The target was the N-terminal region of a bifunctional DNA primase/polymerase from Microbacteriaceae.

Target sequence: MSVADVLLQVSRLGTREAAMRFVRSGLPIFPCEPGGKRPLTRAGFLDATCDVDQVIAWWRRSPRANIGMPTGLASGVDVVDVDVKADGTGFPAFHRAVEEGLLEGEIARVRTPSGGMHIYFPATASFQRCWQSARAHIDFRGEGGYVVVPPSSSFISTGSAAYMSAALENWSVSTFEK

Starting minibinder sequence: MEKYNIFVPIPEDENGDDFVLARIEGEKLDDEDSKNKYKYIATKKGKKYLVTFYKNSDDMKVEKL

Co-folded model of the target and the binder:
């Protein structure tokens, strides 16, 4: 099952069922705080695993935990994080890249709670490390990084919103419970 | 010298206010005098850029050569 197929499927599931789908598809994960991104594990994203029994235990203890997935070698994917902030967005730099054919090979898109986008790519052969560009409003999540994945949710100023596969574009982002 | 495709935001103007995100070939430099940085020469449409990453943060810098 491809990463794109997993992301589409988990966007329709509850968080615990989604966590199980990731691990059974060979994608290592770890729990993060409900509504947020902070790892709940002692070694952070380094504790990510495909061990089904461990994942069951984590979500039994913390049923509302968000789902984190390390980027780079561990998952085989890198993620371009197109940010949206009051002082600008990364969409101009991303759209120019698409228009110029400079980002071929994307495999999935996920809308983020703040209105941005995660664009998934196969991990670079170099296993490029994370970087951030405040001026371009783009972060790169690669080796040494992680992302929060669907159907996780984030608290925002107007309530909450979920990470959701962009292939579900006709599906409105719903408010979360609790 | 090692060459890799890397993701990098390339400035499109001299003020550095416009960018294009690019996955392009970078040649990794051996920098024996820098303990907290690593660098690439990236080429886009015949133009070269010095790309600097930092070992202890996610900061980066791109300079047109």
């Amino acid at each position: 099952m491809s990463v794109a197929d997993v992301l589409l499927q988990v966007s329709r599931l509850g968080t615990r069922e989604a966590a199980m789908r990731f691990v059974r598809s060979g994608l290592p994960i770890f729990p993060c705080e409900p509504g947020g991104k902070r790892p709940l594990t002692r070694a952070g994203f380094l504790d990510a695993t495909c061990d089904v029994d461990q994942v069951i235990a984590w979500w039994r203890r913390s049923p509302r935990a968000n789902i984190g997935m390390p980027t780079g070698l561990a998952s085989g994917v890198d993620v371009v994080d197109v940010d949206v902030k009051a002082d600008g967005t990364g969409f101009p730099a991303f759209h120019r890249a698409v228009e110029e054919g400079l980002l071929e090979g994307e495999i999935a898109r996920v809308r983020t709670p703040s209105g941005g986008m995660h664009i998934y790519f196969p991990a670079t052969a170099s296993f490029q490390r994370c970087w951030q560009s405040a001026r371009a409003h783009i972060d790169f999540r690669g080796e040494g990084g992680y992302v929060v994945v669907p159907p996780s949710s984030s608290f925002i100023s107007t309530g909450s919103a979920a990470y959701m596969s962009a292939a579900l574009e006709n599906w409105s982002v719903s408010t979360f419970e609790k | 010298m090692e060459k890799y495709n890397i993701f990098v935001p390339i400035p499109e103007d001299e003020n550095g206010d416009d960018f294009v995100l690019a996955r392009i070939e970078g040649e990794k430099l051996d920098d024996e005098d820098s303990k907290n940085k690593y660098k690439y020469i990236a080429t886009k449409k015949g133009k070269k850029y010095l790309v600097t990453f930092y070992k202890n943060s996610d900061d980066m810098k791109v300079e047109k050569l």

All structures and binding outcomes described here were computed, not measured.

## Step 1: position 21

Swapping L to A at position 21 left a much weaker predicted binder. On the binder's second strand, L21 had packed against target V80, L103, W131 and I138 and made a backbone hydrogen bond with A93. Alanine retained only the I138 contact, probably because a methyl group could not fill this hydrophobic pocket.

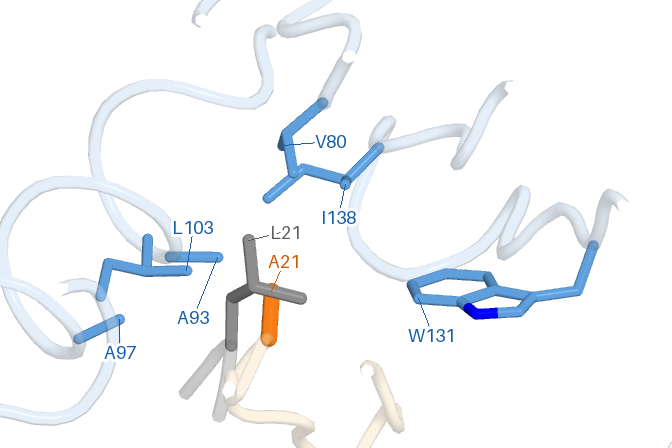
L to A at position 21 near target V80, L103, W131 and I138, with the old side chain gray, the new one orange and target residues blue. Here and below, any dashes link polar atoms that lie close in one sampled model; only those that persist from model to model count as bonds in the text.

## Step 2: positions 4, 17 and 20

The predicted effect of Y to R at position 4, D to T at 17 and V to I at 20 was severely detrimental. Binder Y4 had rested on target S126, D17 had paired with R135, and V20 had lain against helical R96 and A97. The variant could not be placed reliably, and no single mutation could be blamed.

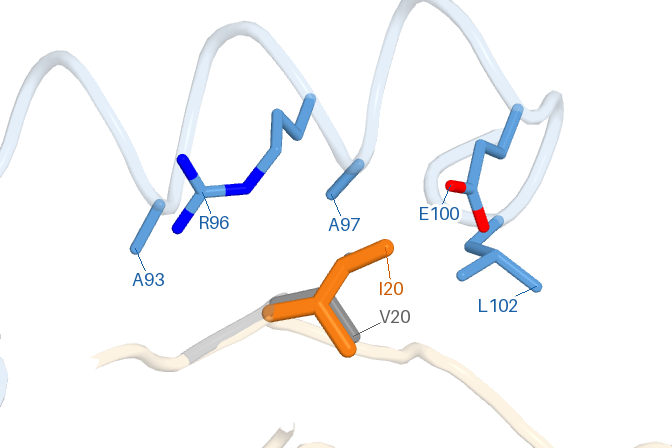
V to I at position 20, near target R96 and A97.

## Step 3: position 53

What F to V at position 53 produced was far weaker predicted binding. F53, on the binder's fourth strand, had packed against target W131. With valine no convincing pose emerged, suggesting that the larger ring supported that contact, the binder's own fold, or both.

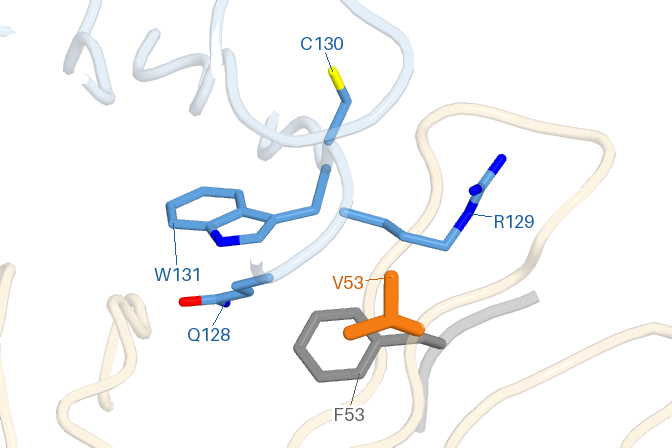
F to V at position 53, beside target W131.

## Step 4: positions 18, 22 and 44

Against the parent sequence, D to S at position 18, A to K at 22 and K to Q at 44 were computed to be strongly negative for binding. The binder lost its salt bridges from D18 to target R96 and from K44 to E100, and the neutral replacements only grazed those partners. K22 still touched target L102, though a charged side chain may have suited that leucine poorly.

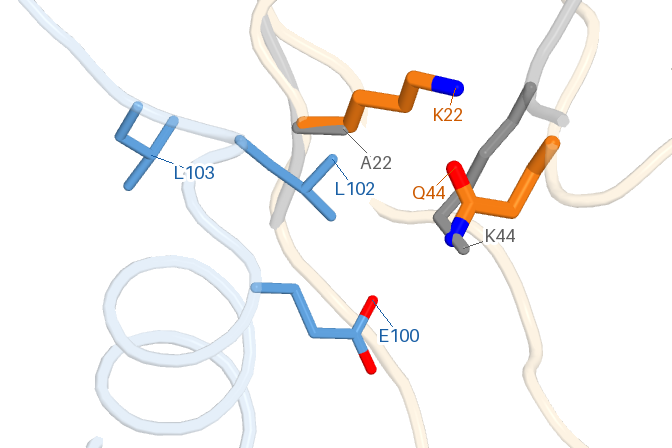
A to K at position 22 and K to Q at 44, near target E100 and L102.

## Step 5: positions 4, 6 and 44

Predicted binding was essentially unchanged with Y to W at position 4, I to L at 6 and K to M at 44. Binder W4 let go of target S126, which binder N5 now hydrogen-bonded, while L6 kept the packing on Q128. M44 traded the salt bridge with target E100 for contact with L102, so that charge pair appeared replaceable.

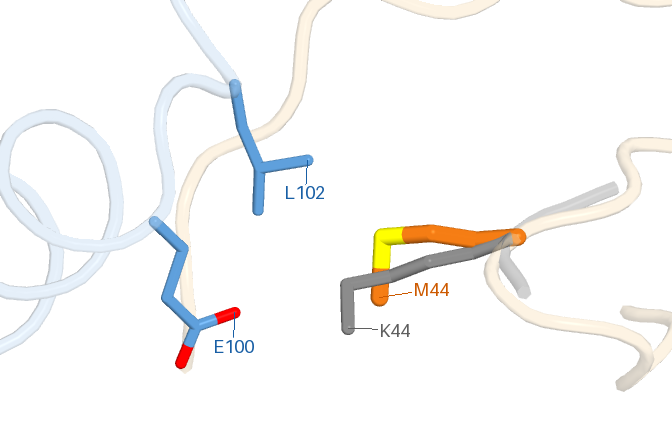
K to M at position 44, near target E100 and L102.

## Step 6: positions 7, 21 and 23

With F to L at position 7, L to M at 21 and R to I at 23, the binder ended up much weaker in the prediction. On its first strand, F7 had packed against target V80, L103, F121, T124 and F140; leucine no longer reached T124. M21 lost target V80, I23 added packing on L103 and F121, and the K44 salt bridge disappeared. The backbone bonds at the mutated positions survived, so side-chain fit may have mattered more than hydrophobicity alone.

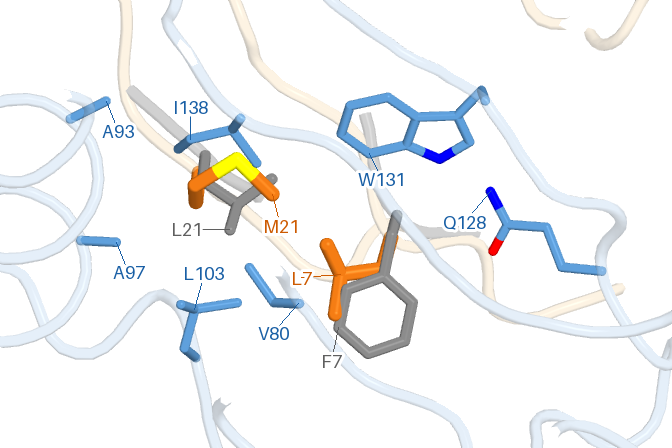
F to L at position 7 and L to M at 21, among target V80, L103, W131 and I138.

## Step 7: position 20

The expected effect of V to M at position 20 was sharply detrimental. Methionine kept valine's contacts with target R96 and A97 and extended to E100 and L102. The contacts did not explain the loss, though the space against this helix may have suited only a compact residue.

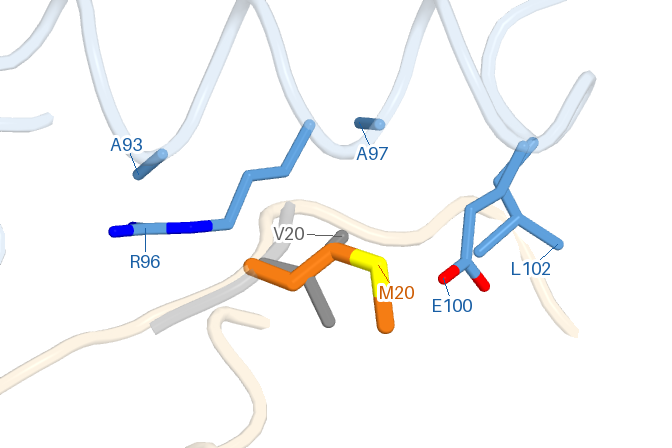
V to M at position 20, near target R96, A97, E100 and L102.

## Step 8: position 6

Changing I to M at position 6 produced weaker predicted binding. Isoleucine had packed on target Q128, which methionine only brushed, and neighbouring binder F7 lost T124. The flexible side chain may have seated the first strand less well.

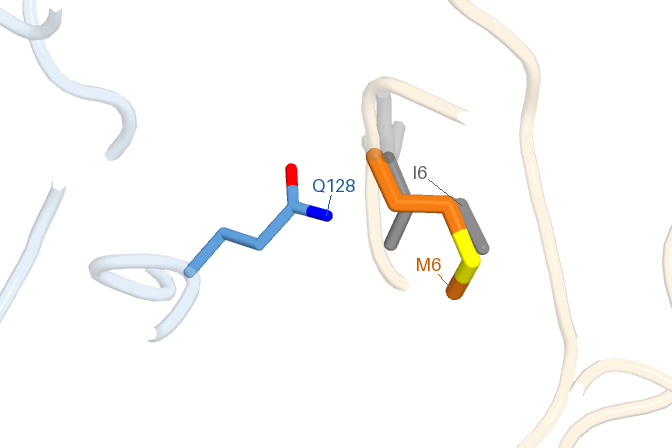
I to M at position 6, beside target Q128.

## Step 9: positions 6, 17 and 23

Compared with the parent sequence, I to V at position 6, D to S at 17 and R to A at 23 came out heavily negative for predicted binding. The original residues had met target Q128, R135 and the L102 backbone, respectively. No dependable pose remained to show which change mattered.

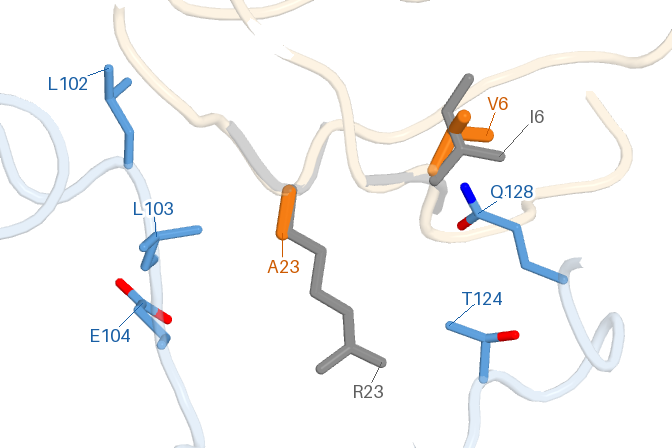
R to A at position 23 and I to V at 6, near target L102 and Q128.

## Step 10: position 8

In predicted binding, the variant with V to M at position 8 was badly impaired. Both side chains made only glancing contact with target W131, so the interface offered no explanation. Valine's preference for strands may have helped the binder hold its shape.

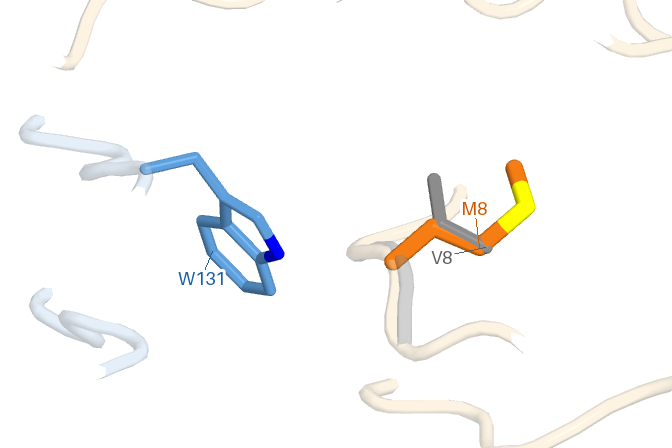
V to M at position 8, near target W131.

## Step 11: positions 16, 17 and 21

Swapping G to S at position 16, D to S at 17 and L to Y at 21 gave a far weaker predicted binder, with no reliable pose. Binder G16 and D17 had held target R135 through a backbone hydrogen bond and a salt bridge. Serine might have disturbed that loop, or tyrosine might have crowded the pocket leucine had occupied.

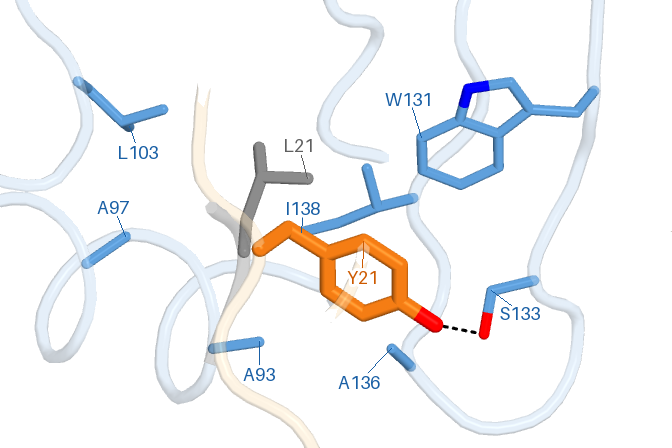
L to Y at position 21, near target L103, W131 and I138.

## Step 12: position 9

The computed effect of P to N at position 9 was detrimental. Asparagine kept proline's packing on target W131 and added a hydrogen bond to S133, but binder I6 and D18 lost their packing on Q128 and R96. A polar amide may have been a poor match beside the tryptophan.

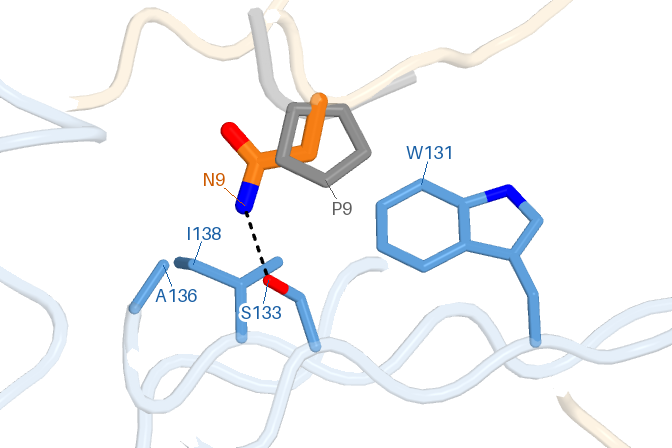
P to N at position 9, beside target W131 and S133.

## Step 13: positions 6, 23 and 45

Together, I to L at position 6, R to A at 23 and K to Q at 45 produced much weaker predicted binding. Binder A23 kept the backbone bond to target L102, but L6 scarcely reached Q128, and Q45 gave up the loop's salt bridge to E100. Since L6 had been tolerated in step 5, suspicion fell on the two lost positive side chains, without proof for either.

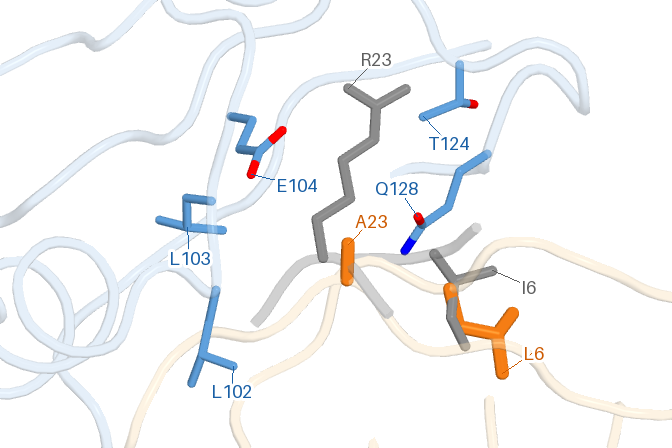
R to A at position 23 and I to L at 6, near target L102, E104 and Q128.

## Step 14: position 17

Relative to the parent sequence, D to P at position 17 was computed to be strongly negative, and the variant had no trustworthy pose. Proline removed the salt bridge to target R135, but it also restricts the backbone, so it may have distorted the binder's loop.

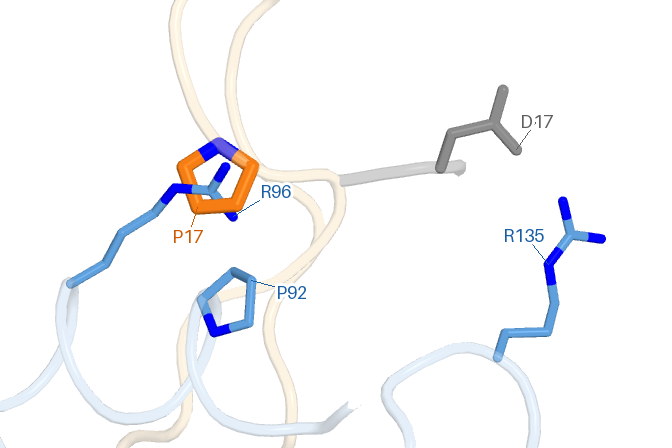
D to P at position 17, laid onto the parent sequence's pose near target R96 and R135.

## Step 15: position 44

Predicted binding improved with K to Y at position 44. On the binder's third strand, tyrosine replaced the salt bridge to target E100 with a hydrogen bond. It plausibly combined a polar tip for the glutamate with a ring suited to nearby L102, a pairing that neither methionine nor glutamine offered. Binder E12 gained a salt bridge to target R96, while D17 lost its own to R135, which was evidently dispensable here. This variant became the parent sequence.

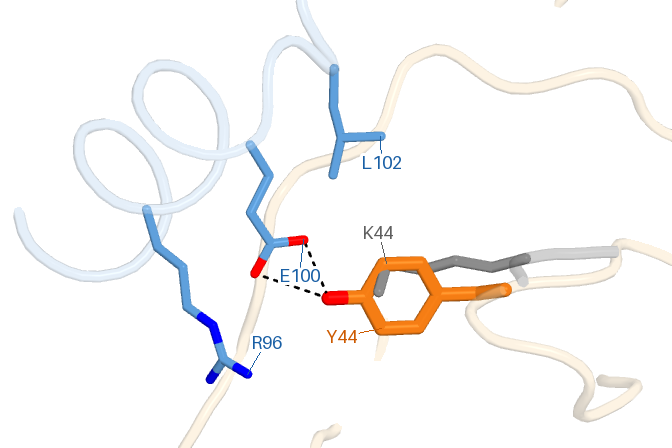
K to Y at position 44, near target R96, E100 and L102.

## Step 16: positions 9, 12 and 59

With P to A at position 9, E to L at 12 and D to E at 59, the binder ended up stronger in the prediction. Binder A9 still packed on target W131, and loop residue L12 lay against R96 without the former salt bridge, perhaps favouring the arginine's aliphatic stem. Position 59 made no lasting contact either way. Binder F19 regained a backbone bond to R96 that had lapsed in step 15. The credit could not be divided, and all three mutations joined the parent sequence.

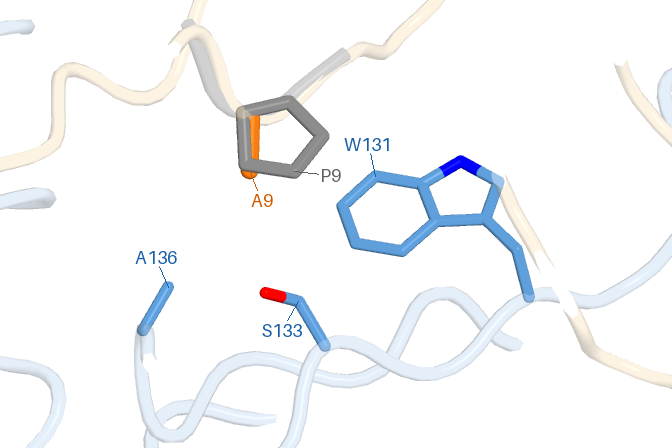
P to A at position 9, near target W131, S133 and A136.

## Step 17: position 37

Essentially no effect on affinity was expected from K to R at position 37. Neither side chain on the binder's third strand held any contact with the target, and the charge was conserved. The parent sequence was retained.

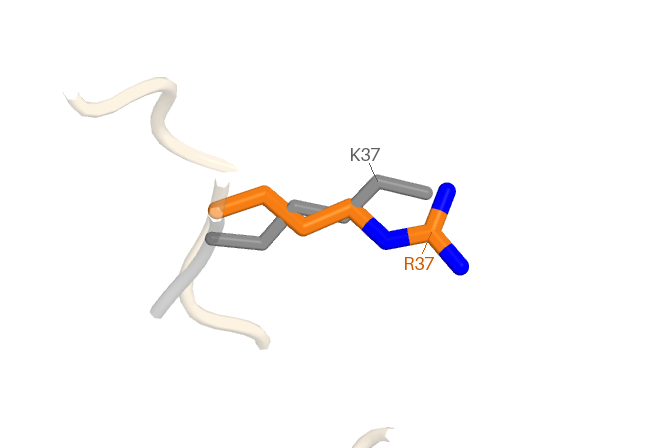
K to R at position 37, with no target residue close enough to be drawn.

## What the target wants

The best design came from step 16 and carried A9, L12, Y44 and E59, with a confidently modelled interface and better predicted binding than the start.

Final sequence: MEKYNIFVAIPLDENGDDFVLARIEGEKLDDEDSKNKYKYIATYKGKKYLVTFYKNSDEMKVEKL

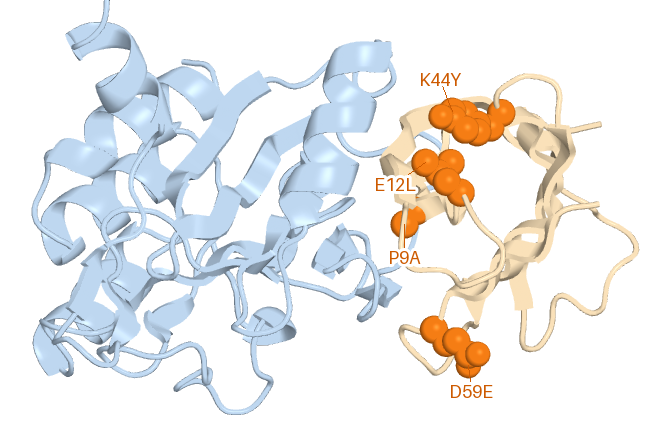
The final complex, with the target pale blue, the binder pale orange and side chains that differ from the start as orange spheres.

The predictions favoured a closely fitted hydrophobic centre: binder F7 against target V80, F121, T124 and F140, L21 against V80, L103, W131 and I138, and an aromatic F53 on W131. Backbone hydrogen bonds from binder positions 7, 21, 23 and 58 framed that centre. Along the target's helix, they favoured compact V20 and a tyrosine at 44 reaching both E100 and L102, with K45 still paired to E100. Small, nonpolar A9 and hydrophobic L12 were supported only as part of a combination.

The predictions argued against shrinking binder positions 21 or 53, placing methionine at 6, 8 or 20, or introducing asparagine at 9 or proline at 17. Extra contacts did not guarantee a predicted gain, and several salt bridges appeared expendable when the packing held.